# Reading a nanobody interface on a C-type lectin domain

The target is a C-type lectin domain-containing protein from Percomorphaceae: MCYDEDLVLVKENKTWEEALEHCRSLKEGNRYDLATLITPVDHNYARERAKHATTEEVWTGLRYLGDEWVWSAGEPVRYPDTPGCPGRRCGVLEKNSDSLFGVRDCGQRKNFFCYKEPDGG

The starting binder is a nanobody (VHH): EVQLVESGGGLVQPGGSLTLSCAASGFSYAYILNAWYRQAPGKKRELVAGIALHGRTYYDDSVKGRFTISRDNAKNSVYLQMNSLRAEDTAVYYCARMVLDSSDKALYVWGQGTLVTVSS

This is the structural model for those sequences.
């Protein structure tokens, strides 16, 4: 999986859900999704590419679903809004931090990473 | 603070099987991923397998079809079933958990490691 360099930085400012739709629409139903970043090596590659972003943080596929963090890749389901909760929580790659992820309100508009999913069928 | 303790390492012949276990203790409610990494002498620590809370798994290409990650939430434990072992699988295996800190920044917490030696 590490040899696939199909990580795409999209320099458009979108909410997390709009960014997800954008990635999933690439190449007419090809398996792009918001990026899943697992290892420190993956994060380092993505951080180098994020230097070209026009926002300080870049959306990834990570989202909180009320009781657990979930990567969007491979998931068809949106969770419903929970009444009384503070804003939705989504994972970002921060340009200028060595952390693996930061957390921001999903309704903020940011650049985002799309990544071609490996086809498992 | 969460603590991770690996067990199940040892000496095994090529083609053999071994099951590694990772028991988590302490508090850890805001985590993203459980993973196994390994480090052979003179090499960088590399991902072997990961399992997200929703159940999706990730494997290094060198172990696909031979290794299986699983977890048992009731026992707060993660497992790595290793089959068809080869000499190149010899390494210290580390259990890891990607967690959020109090500033909503993600980082790995690591266990101490368990040695697996595959040798005739």

Residues are numbered sequentially along each chain, not by an antibody scheme. Every structure and binding outcome here is a computed prediction, with no measurement behind it.

The site on the target combines hydrophobic residues (Ile38, Leu62, Trp69, Trp71, Leu100, Phe101 and Val103) with charged ones, including Glu68, Glu75, Arg89 and Glu94. The nanobody meets it with all three binding loops, CDR1 to CDR3, and part of its framework. Both chains have a Leu100, so watch which is meant. Each candidate is built on the running best and compared with it.

## Candidate 1: Ala30Glu and Tyr31Arg

Both mutations lie in CDR1, where Ala30 has no stable target contact and Tyr31 only grazes target Trp69. On this prediction, the pair would make binding weaker, so the starting design stays.

The model cannot place this variant reliably, which leaves no new contacts to inspect. Either mutation, or their combination, could be responsible.

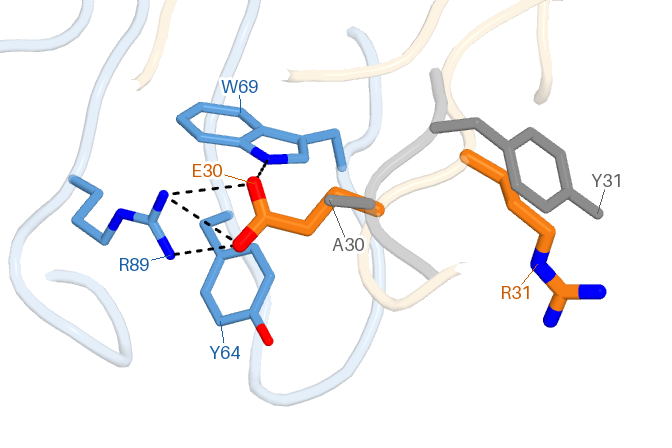
Ala30Glu and Tyr31Arg with target Tyr64, Trp69 and Arg89, showing old side chains in gray, new ones in orange and target residues in blue. In every panel, a dashed line is a polar contact in that particular model; the text goes by what most predictions agree on, which may be fewer bonds.

## Candidate 2: Ala30Glu and Asn34Asp

Ala30Glu now accompanies another CDR1 mutation, Asn34Asp. Neither original residue touches the target consistently. The pair seems to enhance predicted affinity greatly, and this becomes the running best.

Binder Glu30 hydrogen-bonds to target Trp69 and forms a salt bridge with target Arg89, while Asp34 finds no lasting partner. Elsewhere, binder Tyr37 meets target Thr39, and binder Arg56 switches its salt bridge from target Glu117 to Glu75. Glutamate offers reach and charge that alanine lacks, a plausible source of the gain, but neither mutation is tested alone.

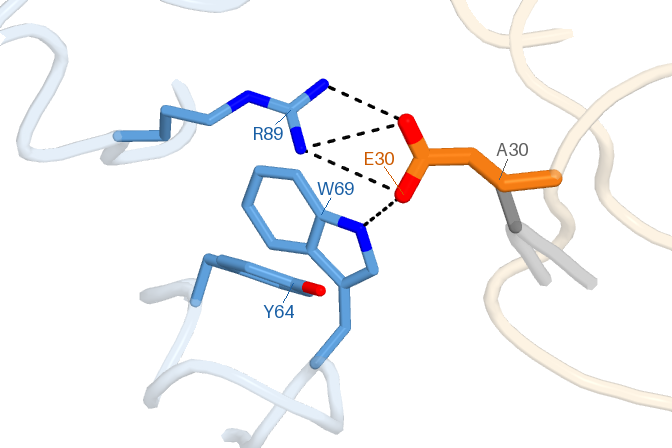
Ala30Glu with target Tyr64, Trp69 and Arg89.

## Candidate 3: Arg56Lys and Leu100Tyr

In CDR2, Arg56 hydrogen-bonds to the backbone of target Ala73 and pairs with target Glu75. In CDR3, Leu100 rests against target Trp69 and Val103. With both mutations, the modelled binder may well bind far less avidly, and neither is kept.

No dependable binding arrangement emerges. Lysine keeps the charge but lacks arginine's hydrogen-bonding geometry, and tyrosine may be too bulky for leucine's place. The two effects cannot be separated here.

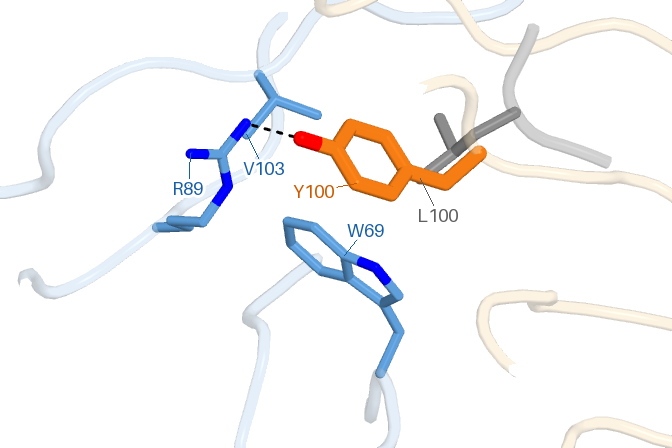
Binder Leu100Tyr with target Trp69, Arg89 and Val103.

## Candidate 4: Glu30Asp and Tyr31Phe

Back in CDR1, Glu30 engages target Trp69 and Arg89, while Tyr31 brushes that same tryptophan. The predicted verdict on these two conservative mutations is that binding worsens, so the running best stands.

Asp30 keeps the salt bridge but loses the hydrogen bond, and Phe31 remains a marginal contact. Binder Arg56 also loses its bridge to target Glu75. Aspartate, one carbon shorter, may be unable to reach both partners, though removing the tyrosine hydroxyl could matter too.

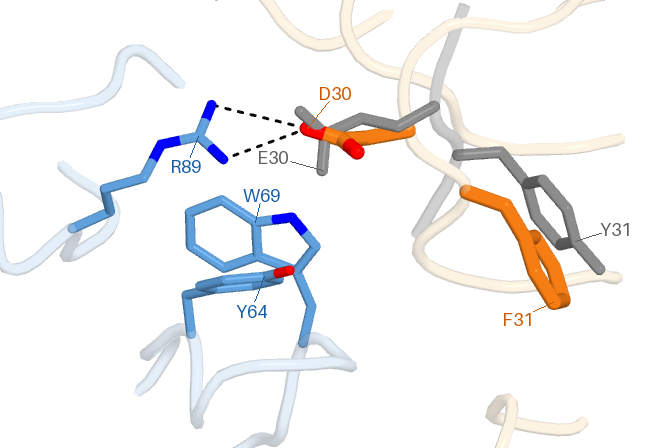
Glu30Asp and Tyr31Phe with target Tyr64, Trp69 and Arg89.

## Candidate 5: Ala106Val

Ala106 in CDR3 lies against target Leu100 and Phe101, hydrogen-bonding to them backbone to backbone. When valine is tried, binding drops sharply, per the model, and alanine stays.

Val106 preserves those local contacts, but three others disappear: binder Tyr37 with target Thr39, binder Asp104 with target Arg89, and binder Tyr108 with target Pro40. Where two backbones run so close, a branched side chain may shift the whole binder.

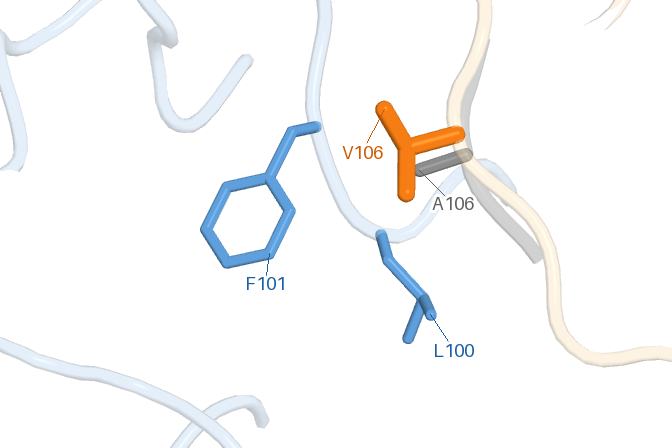
Ala106Val with target Leu100 and Phe101.

## Candidate 6: Met98Ile

Met98 in CDR3 nestles among target Ile38, Leu100 and Phe101. In silico, the Met98Ile variant's affinity declines steeply relative to the running best, and it is set aside.

Its placement on the target is uncertain. Both side chains are hydrophobic, so shape is the likelier issue: flexible, unbranched methionine can bend into spaces that isoleucine, branched beside the backbone, may not fit.

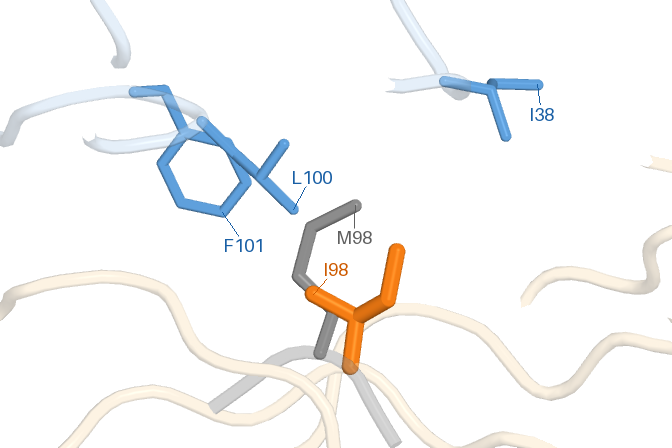
Met98Ile with target Ile38, Leu100 and Phe101.

## Candidate 7: Tyr58Glu

Tyr58 in CDR2 leans on target Ile38. On this prediction, Tyr58Glu would make binding much weaker, so tyrosine remains.

The modelled complex is too uncertain to read contacts from. One possible cause is the cost of stripping water from a charged carboxylate beside a nonpolar isoleucine.

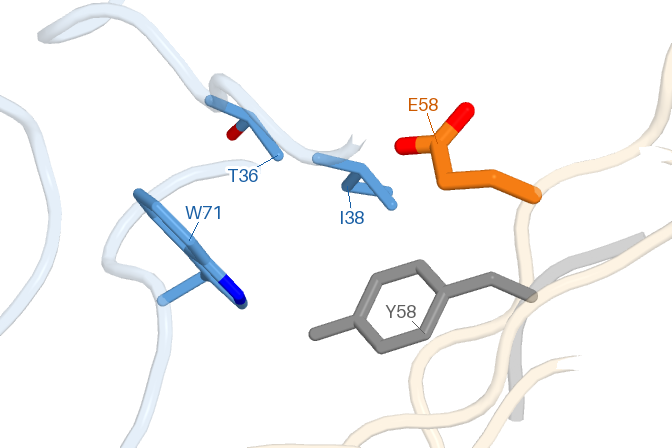
Tyr58Glu with target Thr36, Ile38 and Trp71.

## Candidate 8: Leu107Tyr

Leu107 in CDR3 makes only glancing contact with target Leu100. Leu107Tyr seems to enhance computed affinity, and it joins Ala30Glu and Asn34Asp in the running best.

Tyr107 touches that leucine just as lightly, so the contacts do not explain the gain.

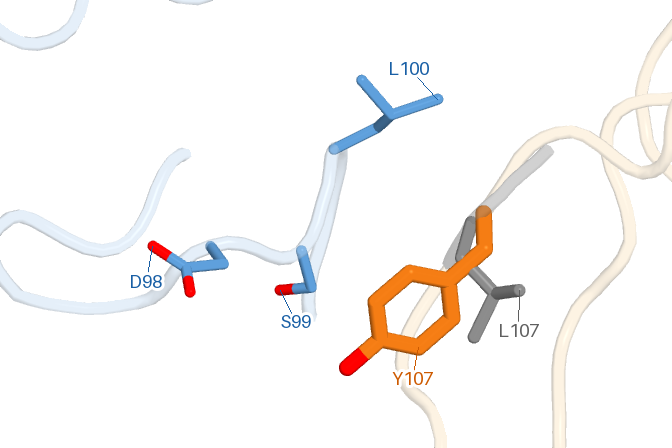
Leu107Tyr with target Asp98, Ser99 and Leu100.

## Candidate 9: Tyr107Val

The new Tyr107, which skims target Leu100, is changed to the smaller valine. With Tyr107Val, the modelled binder may well bind less avidly, and tyrosine is retained.

Val107 is equally peripheral, and binder Ala106 even gains packing against target Leu100. Contacts again offer no explanation, though position 107 might influence the shape of CDR3.

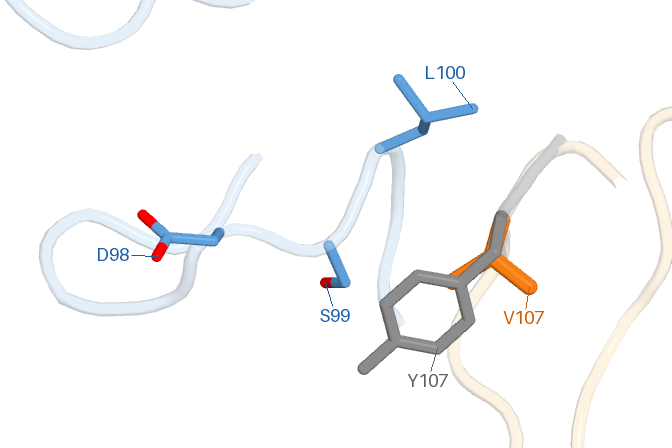
Tyr107Val with target Asp98, Ser99 and Leu100.

## Candidate 10: Met98Ile

This CDR3 mutation returns, now in a binder carrying Tyr107. Met98 still contacts target Ile38, Leu100 and Phe101. The computed verdict is that binding worsens greatly, so methionine stays.

Once more the model settles on no trustworthy complex. The same result in two backgrounds supports the inference that this spot is sensitive to side-chain shape.

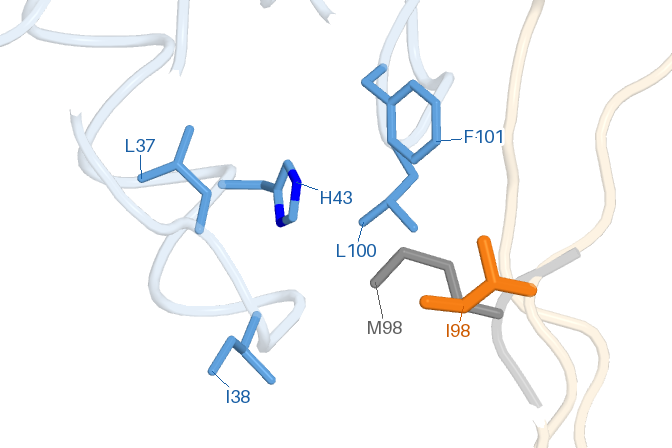
Met98Ile with target Leu37, Ile38, His43, Leu100 and Phe101.

## Candidate 11: Tyr31Asp

Tyr31 in CDR1, in faint contact with target Trp69, is now mutated alone. When aspartate is tried, predicted binding falls a long way, and the mutation is discarded.

Asp31 still grazes the tryptophan, while binder Leu53 loses its packing against target Glu68. These small changes hardly explain so large an effect. The tyrosine may help organize the binder's own loops.

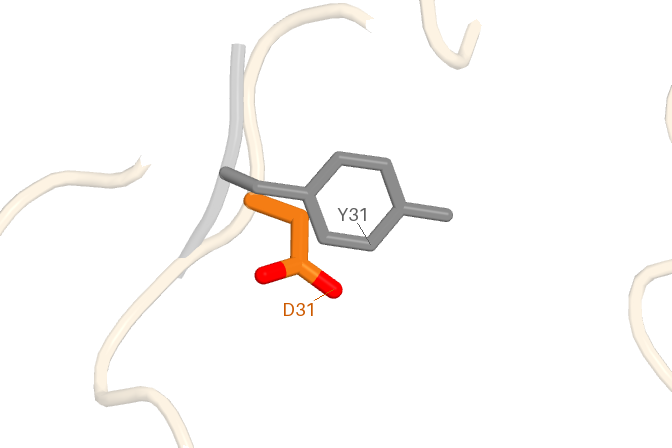
Tyr31Asp, with no target residue near enough to be drawn.

## Candidate 12: Leu100Gln

The binder's Leu100, in CDR3, sits against target Trp69 and Val103. In silico, the Leu100Gln variant's affinity falls far below that of the running best, which keeps its leucine.

No reliable structure is obtained. A polar amide probably suits this hydrophobic patch poorly. The earlier tyrosine, although paired with another mutation, is also consistent with a preference for a medium-sized nonpolar residue.

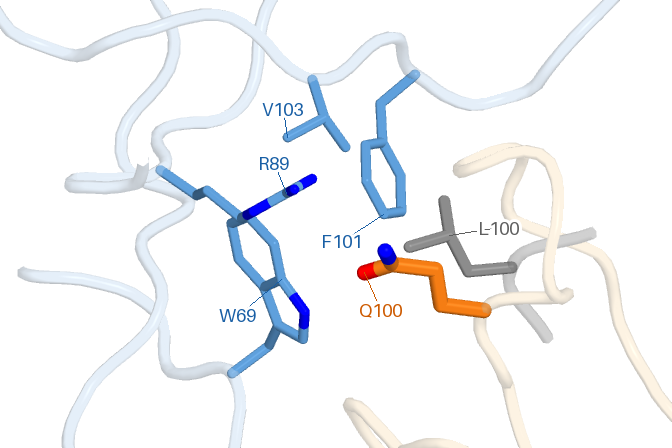
Binder Leu100Gln with target Trp69, Arg89, Phe101 and Val103.

## Candidate 13: Ile32Leu

Ile32 in CDR1 presses against target Leu62 and Trp69. On this prediction, replacing it with its isomer leucine would make binding weaker, so isoleucine stays.

Leu32 keeps both contacts and adds target Phe101, which leaves the decline unexplained. Moving the branch point may make the fit less comfortable, since touching more residues need not mean packing better.

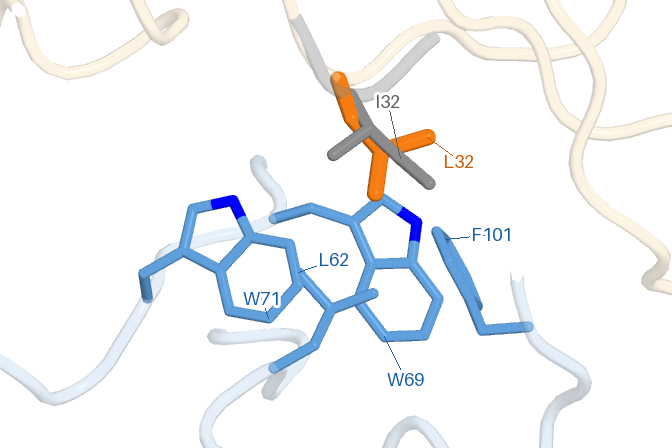
Ile32Leu with target Leu62, Trp69, Trp71 and Phe101.

## Candidate 14: Leu53Gly

Leu53 in CDR2 lies against target Glu68, and glycine removes its side chain entirely. Leu53Gly seems to enhance predicted affinity and is carried into the running best.

Gly53 forms a backbone-to-backbone hydrogen bond with target Trp69, while binder Met98 loses contact with target Ile38. Glycine's small size and flexibility probably let the loop approach closely enough for the backbones to pair.

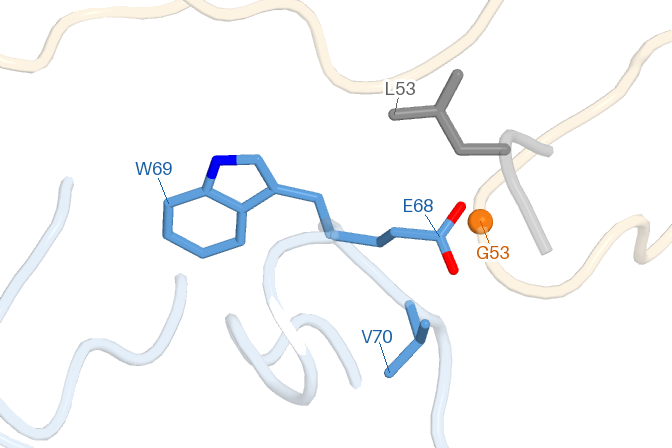
Leu53Gly with target Glu68, Trp69 and Val70.

## Candidate 15: Tyr58Asn

Tyr58 in CDR2 now touches target Thr36, Ile38 and Trp71. With Tyr58Asn, the modelled binder may well bind about as before, and the running best is unchanged.

Asn58 keeps only the contact with target Ile38, while binder Leu33 picks up target Trp71, perhaps compensating. The ring appears dispensable here. That suggests glutamate's earlier problem is its charge, although the two backgrounds differ.

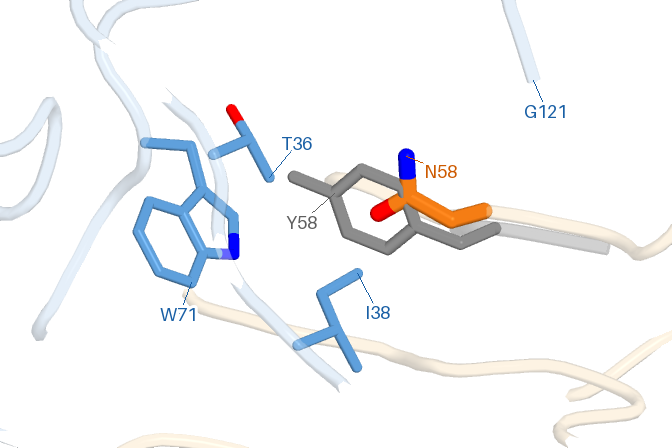
Tyr58Asn with target Thr36, Ile38, Trp71 and Gly121.

## Candidate 16: Leu33Trp

Leu33 in CDR1 rests on target Ile38. When the much larger tryptophan is tried, binding drops, per the model, and leucine is kept.

Trp33 holds that contact, and binder His54 gains a hydrogen bond to target Glu75. However, binder Tyr37 leaves target Thr39, and binder Tyr108 loses both its hydrogen bond to the backbone of target Ile38 and its packing against target Pro40. The bulky ring may wedge this part of the interface apart.

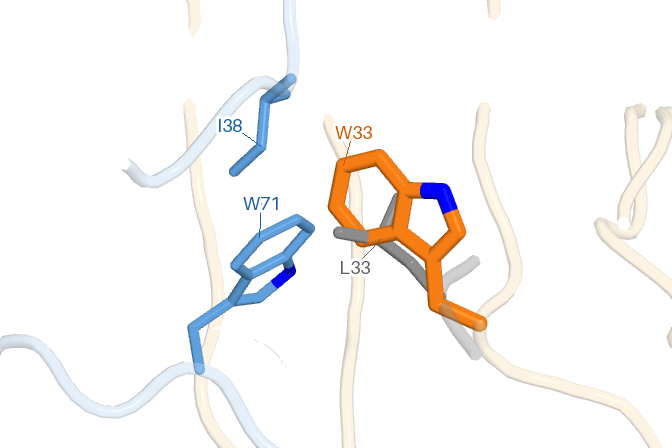
Leu33Trp with target Ile38 and Trp71.

## The final design

The overall best is candidate 14, carrying Ala30Glu, Asn34Asp, Leu53Gly and Leu107Tyr: EVQLVESGGGLVQPGGSLTLSCAASGFSYEYILDAWYRQAPGKKRELVAGIAGHGRTYYDDSVKGRFTISRDNAKNSVYLQMNSLRAEDTAVYYCARMVLDSSDKAYYVWGQGTLVTVSS

It is predicted to bind far better than the starting design, and its interface is modelled with confidence.

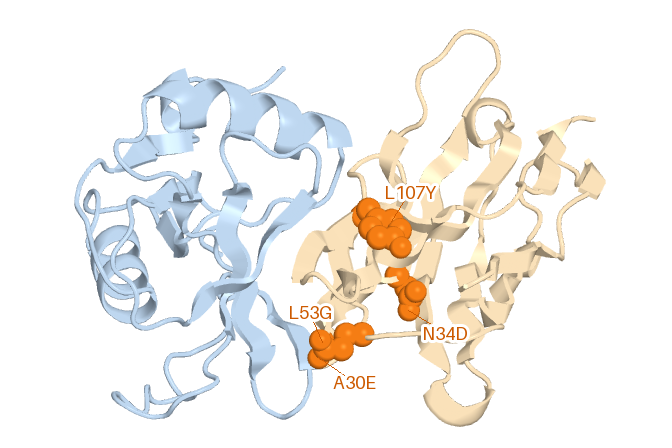
The whole final complex, with the target in pale blue, the binder in pale orange and side chains that differ from the start as orange spheres.

## What this target wants from a binder

The predictions favor hydrophobic side chains of particular shapes: binder Ile32 against target Leu62 and Trp69, flexible binder Met98 against target Leu100 and Phe101, and binder Leu100 against target Trp69 and Val103. Where backbones pair, they favor small residues, as with binder Gly53 and Ala106.

Polar contacts complete the modelled interface. Binder Glu30 and Asp104 pair with target Arg89, binder Lys105 pairs with target Glu94, and binder Arg56 and Tyr108 hydrogen-bond to the target's backbone. None of these is mutated alone, and Glu30 shares its credit with binder Asp34. Tyrosine is preferred at binder positions 31 and 107 despite little contact, while position 58 accepts tyrosine or neutral asparagine.

In the binder, the predictions argue against extra bulk at 33 and 106, altered branching at 32 and 98, a polar side chain at 100, and negative charge at 31 and 58.